Q: What chemical problem does this site pose? It mixes charged side chains with greasy ones across helices and strands, and a binder has to accommodate both.

A: The target, a plasmid stabilization system protein from Actinomycetes, needs a partner that covers nonpolar surface without stranding charges away from water. The binder is an antibody Fv. All structures and outcomes here are computed predictions of the interface, not measurements.

Q: The target sequence is: MSWTVWTEEIPAQTVLDMPVDLRRKTANFLRALAIEAGGAINLGRKPPGDAMDDFEVRYSLEVPGEPVIIEYMIMREAKEIRVSVLVWFH

The starting design is: VH: EVQLVESGGGLIQPGGSLRLSCSASEFNISFSALTWVRQAPGKGLEWVSIIRARGSTYYADSVKGRFSISRDDSRNTLYLQMNSLRAEDTAVYYCARSMFEIDDDTIPAFLSIWGQGTMVTVSS VL: QSALTQPPSASGSPGQSVTISCTGTRSDVENYNYLSWYQQHPGKAPKLIISEVSNRPSGVPARFSGSKSGNRASLTVSGLQTEDEADYYCSSGHFSQGRQVFGTGTKVTVL

Structure prediction before any mutation:
Amino acid sequence: MSWTVWTEEIPAQTVLDMPVDLRRKTANFLRALAIEAGGAINLGRKPPGDAMDDFEVRYSLEVPGEPVIIEYMIMREAKEIRVSVLVWFH
Amino acid sequence: EVQLVESGGGLIQPGGSLRLSCSASEFNISFSALTWVRQAPGKGLEWVSIIRARGSTYYADSVKGRFSISRDDSRNTLYLQMNSLRAEDTAVYYCARSMFEIDDDTIPAFLSIWGQGTMVTVSS
Amino acid sequence: QSALTQPPSASGSPGQSVTISCTGTRSDVENYNYLSWYQQHPGKAPKLIISEVSNRPSGVPARFSGSKSGNRASLTVSGLQTEDEADYYCSSGHFSQGRQVFGTGTKVTVL
Repeated sequence: MSWTVWTEEIPAQTVLDMPVDLRRKTANFLRALAIEAGGAINLGRKPPGDAMDDFEVRYSLEVPGEPVIIEYMIMREAKEIRVSVLVWFH
Repeated sequence: EVQLVESGGGLIQPGGSLRLSCSASEFNISFSALTWVRQAPGKGLEWVSIIRARGSTYYADSVKGRFSISRDDSRNTLYLQMNSLRAEDTAVYYCARSMFEIDDDTIPAFLSIWGQGTMVTVSS
Repeated sequence: QSALTQPPSASGSPGQSVTISCTGTRSDVENYNYLSWYQQHPGKAPKLIISEVSNRPSGVPARFSGSKSGNRASLTVSGLQTEDEADYYCSSGHFSQGRQVFGTGTKVTVL
């Protein structure tokens, strides 16, 4: 029932390079994203962000109020959110 | 499907050298941390080495100075160069891809995709 | 040295529950809070069955569950089935440290 979020290494390194406050906000956002995206998909609704492909598998969004953009992919069968790109503007 | 396939195992005498390959399909290794894990016959899993996406390498103390991990992004292939082989290096060698979860103060790692392994036997 | 200690074996009859412990030392506990569990059938590669203590990947039967109490993590297999006969390993790993630590392994036998 629960959805998980995980990242590839480059996004993980970017998060480790953040100031602690931004890192914690980003971690909280990713936990919320797994819940919101999973919930939307379970209810047949569009997940958060802007679709980046015709198959509605990849999405892009900003962390609200922060200089961070995330691209994620939906792995429906595995109930997983894979963060493939994470950009920190600094 | 996302897949890792090891090759290059075989029988070698002590003191010899061998290079293992791990070919990836359906994902780009340049974005991933890739790991070698070995298992001696009848024994448990032992972490051997990792190469990070940015190129940093780490080794278990038991192989440091003898083994060298590398990759060729153009071939989408991970390598393990094993030199000065000893009988205790006899094992099935697996390659694996790390996945990461971002938590408040830490980033835990785990191995979600494993190859089927290649056997290395070091014997006189 | 970091070490994760597991019982060497555990057994149960079909339909029973089996619990496997994974214990780190306080001086070597880098993060049993972030433990993963792997199942390995004979002649096969390990397979991830639990991540982050209690998260079960899709495709893993619901009878597998993970938990933590103090400095001990546990894997429970409820409603034991014959295909659950395998070796089980806990593991801990951190992005910042690079290394992965494996437990000593537990052979589960279905009687």

A: Numbering runs sequentially along each chain. Residues marked heavy or light are the binder's, and all others are the target's. The best design so far is the reference.

Q: Consider heavy Ala33→Gly, heavy Glu101→His and light Pro57→Gln, in CDRs H1, H3 and L2. The start has no reliable pose, so the old contacts are unknown. Do these edits raise, lower or preserve predicted binding?

A: They raise it, and become the reference. Heavy Gly33 hydrogen-bonds through its backbone to Glu9, heavy His101 grazes Val5, and light Gln57 rests on Trp6. Shedding an acid near Glu8 and Glu9 may help, but no edit is isolated.

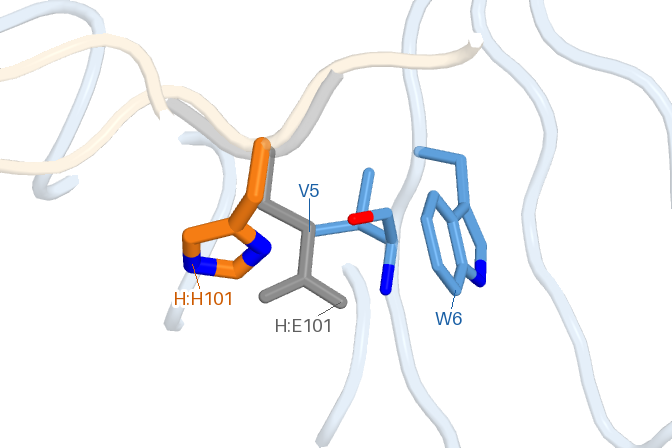
Heavy Glu101→His by Val5 and Trp6, with the old side chain gray, the new orange and target residues blue. Throughout, dashed lines are the polar contacts of just the one model drawn; only those that persist from model to model count as bonds in the text.

Q: Heavy Arg54, in H2, lies against Gln13. Light Phe95, in L3, covers Glu9, Ala12, Gln13 and Leu16. Is predicted binding preserved, improved or reduced following heavy Arg54→Ser and light Phe95→Trp?

A: Greatly reduced, with no dependable pose. Serine may be too short, or tryptophan too bulky against the helix.

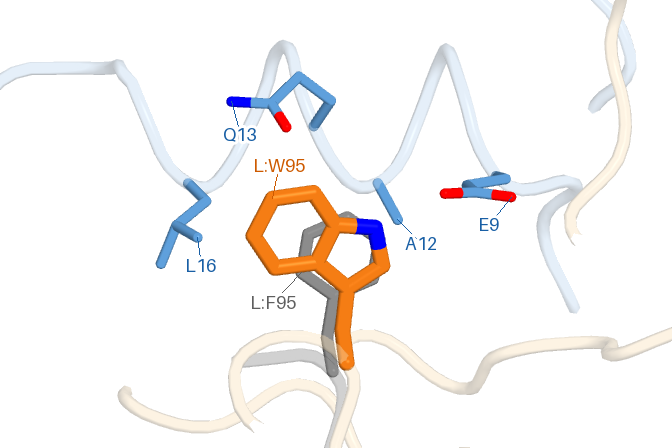
Light Phe95→Trp with Glu9, Ala12, Gln13 and Leu16.

Q: Heavy Phe31, in H1, brushes Glu9 and Ile10, and framework light Ser51 brushes Trp6. Is a variant with heavy Phe31→Gln, light Ser51→His and light Phe95→Tyr predicted to bind more tightly?

A: No, more weakly. Heavy Gln31 bonds backbone to backbone with Glu9, light His51 meets Trp6, and light Tyr95 hydrogen-bonds to Gln13 but leaves Ala12. Heavy Arg97 also pairs with Glu8. These gains do not explain the decline.

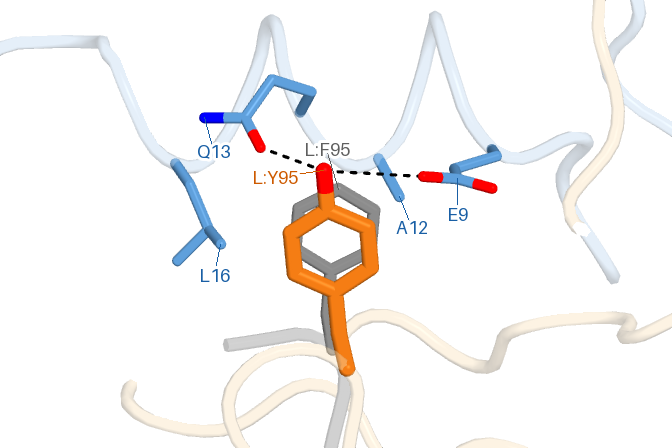
Light Phe95→Tyr with Glu9, Ala12, Gln13 and Leu16.

Q: Consider heavy Arg52→Thr, heavy Phe110→Gln and light Gln57→Phe. The arginine, in H2, forms a salt bridge with Glu9, and the other two lean on Trp6. What happens to predicted binding?

A: It falls sharply, and the pose becomes uncertain. Losing a charge pair and an aromatic partner for Trp6 together may be too much.

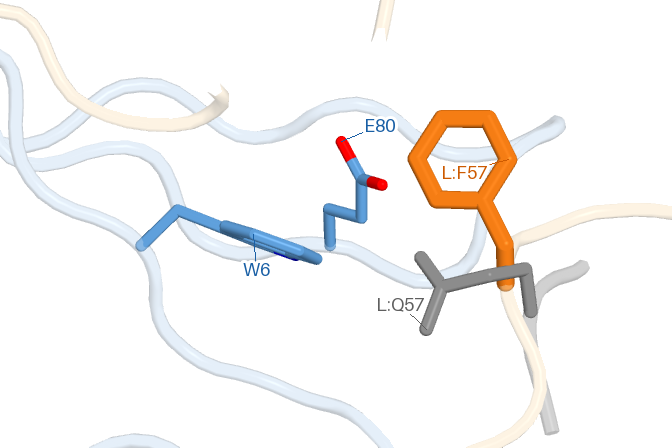
Light Gln57→Phe near Trp6 and Glu80, with the variant overlaid on the reference pose.

Q: Heavy Ser32 skims Glu9, heavy Ala53 contacts Glu9 and Ile10, and heavy Asp103, in H3, pairs with target Arg31. How does predicted binding respond to heavy Ser32→Thr, Ala53→Ile and Asp103→Tyr?

A: It is about the same, so the reference stays. The first two keep their contacts, while heavy Tyr103 only grazes Ala27 and target Arg31. New packing on Val15, Leu16 and Arg24 may offset the salt bridges lost by heavy residues 52 and 103.

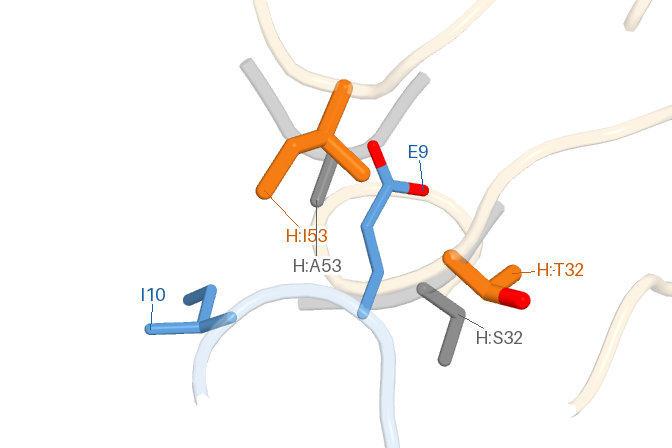
Heavy Ala53→Ile and Ser32→Thr beside Glu9 and Ile10.

Q: Heavy Asp103 and Asp104 both form salt bridges with target Arg31. With heavy Asp103→Leu and Asp104→Pro, is tighter binding predicted?

A: Yes, much tighter, and this becomes the reference. Heavy Pro104 sits on Arg24 and Ala27, heavy Leu103 brushes Ala27, and heavy Ile107 gains Val15. Proline may stiffen H3, and exposed salt bridges often earn little, since their charges are already well hydrated.

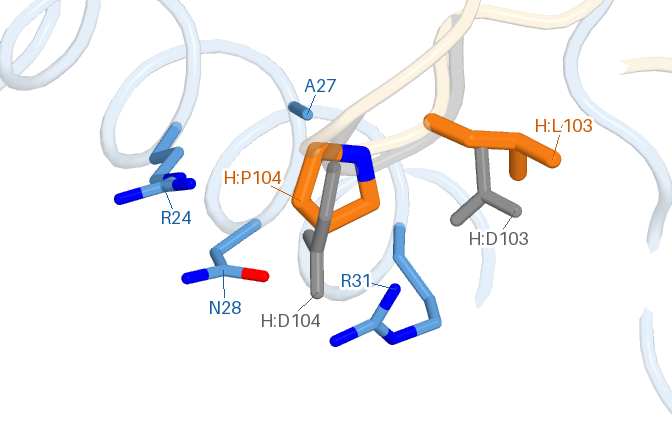
Heavy Asp104→Pro and Asp103→Leu with target Arg24, Ala27, Asn28 and Arg31.

Q: Consider heavy Arg97→Asp, light Gln57→Leu and light Ser58→Ile. The arginine, in H3, sits near the like-charged Arg82, the glutamine now skims Trp6 and Glu80, and the serine touches Ala78. Does predicted binding rise, fall or hold?

A: It falls. Light Leu57 meets Trp6 and light Ile58 reaches Met1 and Lys79, but heavy Ile107 loses Val15. Heavy Asp97 lies near Glu8, probably trading one repulsion for another.

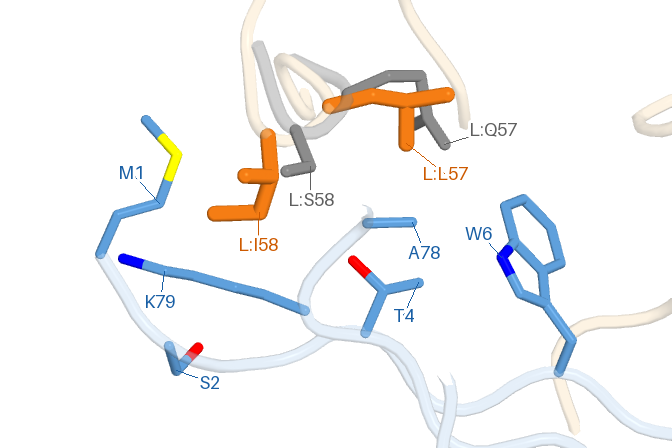
Light Ser58→Ile and Gln57→Leu near Met1, Trp6, Ala78 and Lys79, with the reference overlaid on the variant's pose.

Q: Heavy Phe100, in H3, bonds to the Thr7 backbone and covers Glu8, Glu9 and Ala12. Heavy Phe31 and light Phe95 sit as before. Is predicted binding preserved, improved or reduced following heavy Phe31→Arg, heavy Phe100→Tyr and light Phe95→Leu?

A: Improved, giving a new reference. Heavy Tyr100 keeps those contacts and adds a hydrogen bond to Glu9. Heavy Arg31 lies along Ile10 and bonds to the Ser84 backbone, while light Leu95 keeps Glu9, Ala12 and Leu16. Adding polar bonds while retaining most packing plausibly helps, though the credit is shared.

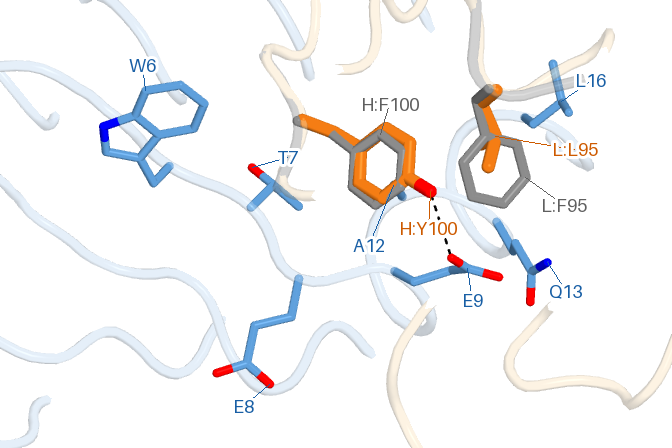
Heavy Phe100→Tyr and light Phe95→Leu with Thr7, Glu8, Glu9, Ala12 and Leu16.

Q: Heavy Arg54 now pairs with Asp17 as well as touching Gln13. Would heavy Arg54→Ser with light Leu95→Trp, at that Ala12 and Leu16 patch, be expected to bind more tightly?

A: No, far more weakly. Light Trp95 keeps the patch and adds Gln13, but heavy Ser54 finds no lasting partner, and hydrogen bonds to Ser84 and Thr4 disappear. The missing arginine is a likely cause, although the edits again come together.

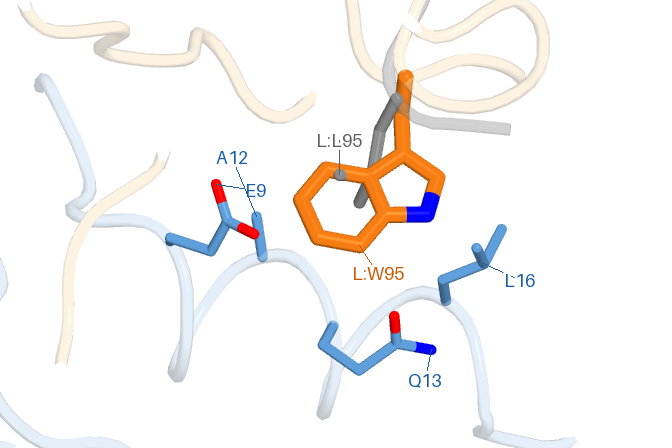
Light Leu95→Trp with Glu9, Ala12, Gln13 and Leu16.

Q: Consider heavy Arg54→Met, Tyr100→Met and Leu103→Tyr. The old residues respectively pair with Asp17, bond to Thr7 and Glu9, and graze Ala27 and target Arg31. Where does predicted binding go?

A: Far down. Heavy Met54 merely brushes Glu9 and Ile10. Heavy Met100 keeps the Thr7 bond but loses Glu8, Ala12 and the Glu9 hydrogen bond, and heavy Tyr103 stays peripheral. Methionine apparently replaces neither the charge nor the ring.

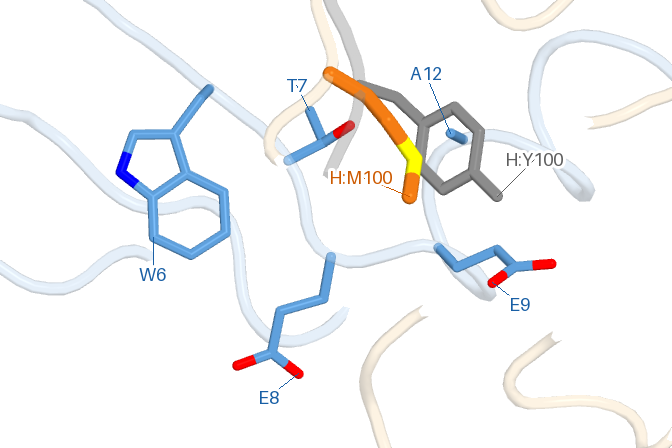
Heavy Tyr100→Met with Trp6, Thr7, Glu8, Glu9 and Ala12.

Q: Light Glu52, in L2, pairs with target Arg31, and the reference retains heavy Arg54 and Leu103. What is predicted following heavy Arg54→Glu, heavy Leu103→Pro and light Glu52→Gln?

A: Reduced binding. Heavy Glu54 only skims Glu9, light Gln52 has no stable contact, and heavy Pro103 grazes Ala27 while heavy Pro104 loses Arg24. An acid probably suits the neighborhood of Asp17 poorly.

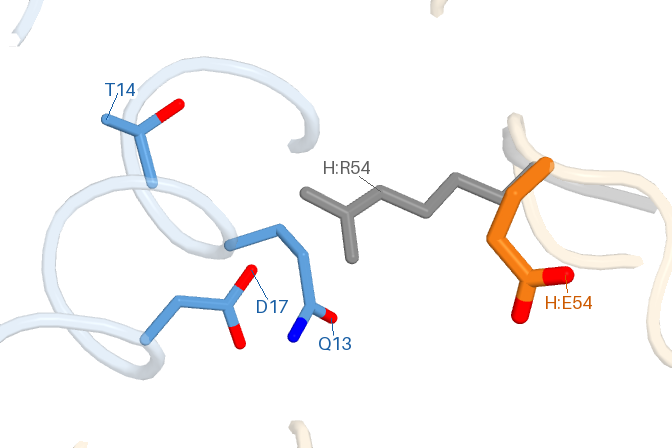
Heavy Arg54→Glu with Gln13, Thr14 and Asp17.

Q: Heavy Ile102, in H3, nestles among Thr7, Ala12, Val15, Ala27 and Leu30, and heavy Pro104 rests on Arg24 and Ala27. Does heavy Ile102→Trp with Pro104→Tyr tighten predicted binding?

A: No, it is much weaker, and no trustworthy pose emerges. Two large rings probably overfill a snug fit.

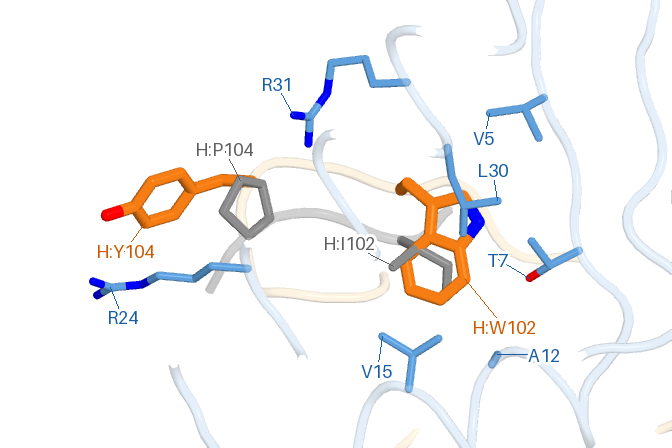
Heavy Ile102→Trp and Pro104→Tyr with Thr7, Ala12, Val15, Arg24 and Leu30.

Q: Consider heavy Asp105→Pro and Phe110→Trp, both in H3. The aspartate pairs with Arg24, and the phenylalanine lies against Trp6. Do they raise, lower or preserve predicted binding?

A: They lower it greatly, leaving the pose unresolved. A lost salt bridge, a distorted loop or crowding at Trp6 could each be responsible.

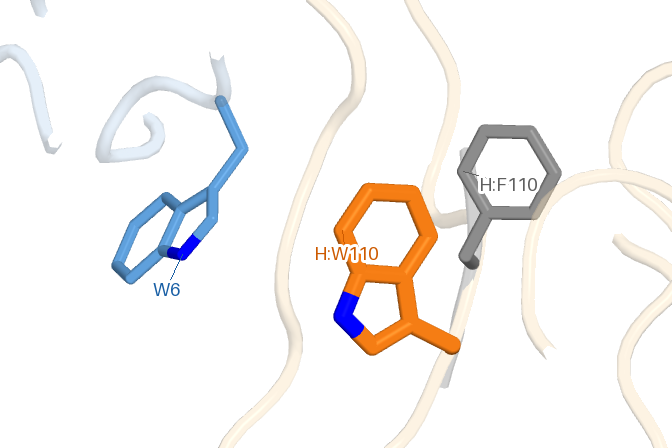
Heavy Phe110→Trp beside Trp6.

Q: Heavy His101 now bonds to the Val5 backbone and touches Trp6, while heavy Pro104 covers Arg24 and Ala27. How does predicted binding fare following heavy His101→Pro and Pro104→Glu?

A: It is greatly reduced. Heavy Pro101, unable to donate a hydrogen bond, only skims Val5, Trp6 and Thr7. Heavy Glu104 bonds through its backbone to Arg23 but gives up the packing. Heavy Arg54 also loses Asp17, suggesting a wider shift.

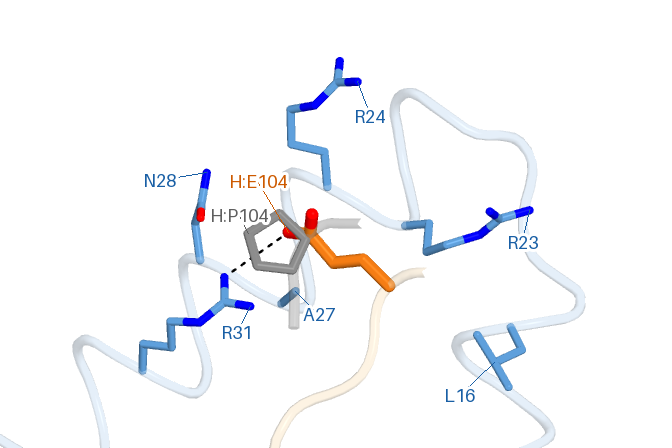
Heavy Pro104→Glu with Arg23, Arg24 and Ala27.

Q: Heavy Ser32 skims Glu9, light Glu52 pairs with target Arg31, and light Ser58 touches Ala78. Is a variant with heavy Ser32→Ala, light Glu52→Asn and light Ser58→Ala predicted to bind more tightly?

A: No, it is essentially unchanged, and the reference stays. Both alanines keep their contacts, while light Asn52 loses the salt bridge. That bridge seems dispensable, which points to the heavy edits in the round containing light Glu52→Gln.

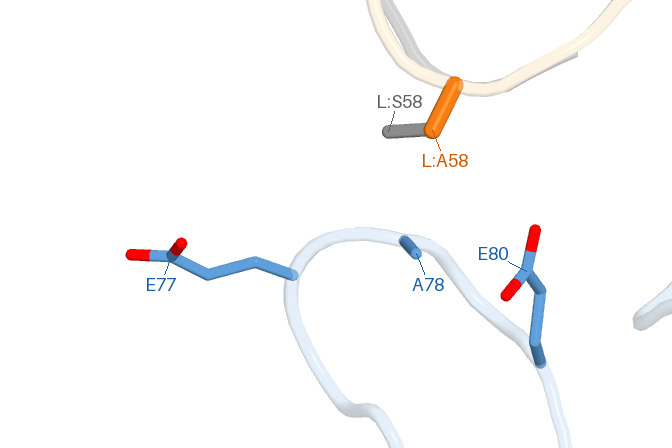
Light Ser58→Ala with Glu77, Ala78 and Glu80.

Q: Which design is best overall?

A: The reference from round eight, which has a confident pose and far better predicted binding than the start. It carries heavy Arg31, Gly33, Tyr100, His101, Leu103 and Pro104, with light Gln57 and Leu95.

Its sequence is: VH: EVQLVESGGGLIQPGGSLRLSCSASEFNISRSGLTWVRQAPGKGLEWVSIIRARGSTYYADSVKGRFSISRDDSRNTLYLQMNSLRAEDTAVYYCARSMYHILPDTIPAFLSIWGQGTMVTVSS VL: QSALTQPPSASGSPGQSVTISCTGTRSDVENYNYLSWYQQHPGKAPKLIISEVSNRQSGVPARFSGSKSGNRASLTVSGLQTEDEADYYCSSGHLSQGRQVFGTGTKVTVL

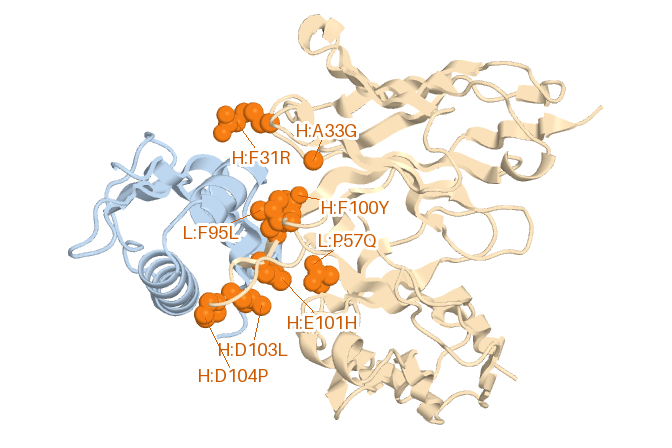
The final complex, with the target pale blue, the binder pale orange and side chains changed from the start as orange spheres.

Q: What does this target want from a binder?

A: The predictions favor an interface centered on H3: heavy Tyr100 and His101 bonding to the backbone at Thr7 and Val5, compact heavy Ile102 and Pro104 against the helices, and heavy Phe110 on Trp6. Around these, they favor nonpolar light Leu95 on Ala12 and Leu16, heavy Arg31 on Ile10, and heavy Gly33, Arg52 and Ala53 at Glu9. Heavy Arg54 pairs with Asp17, and heavy Asp105 with Arg24, whereas salt bridges to target Arg31 appear optional.

They disfavor tryptophan at heavy 102, heavy 110 or light 95, proline at heavy 101 or 105, acids at heavy 54, 97 or 104, and giving up heavy Arg54. Since every round combines edits, each preference for a single position remains an inference.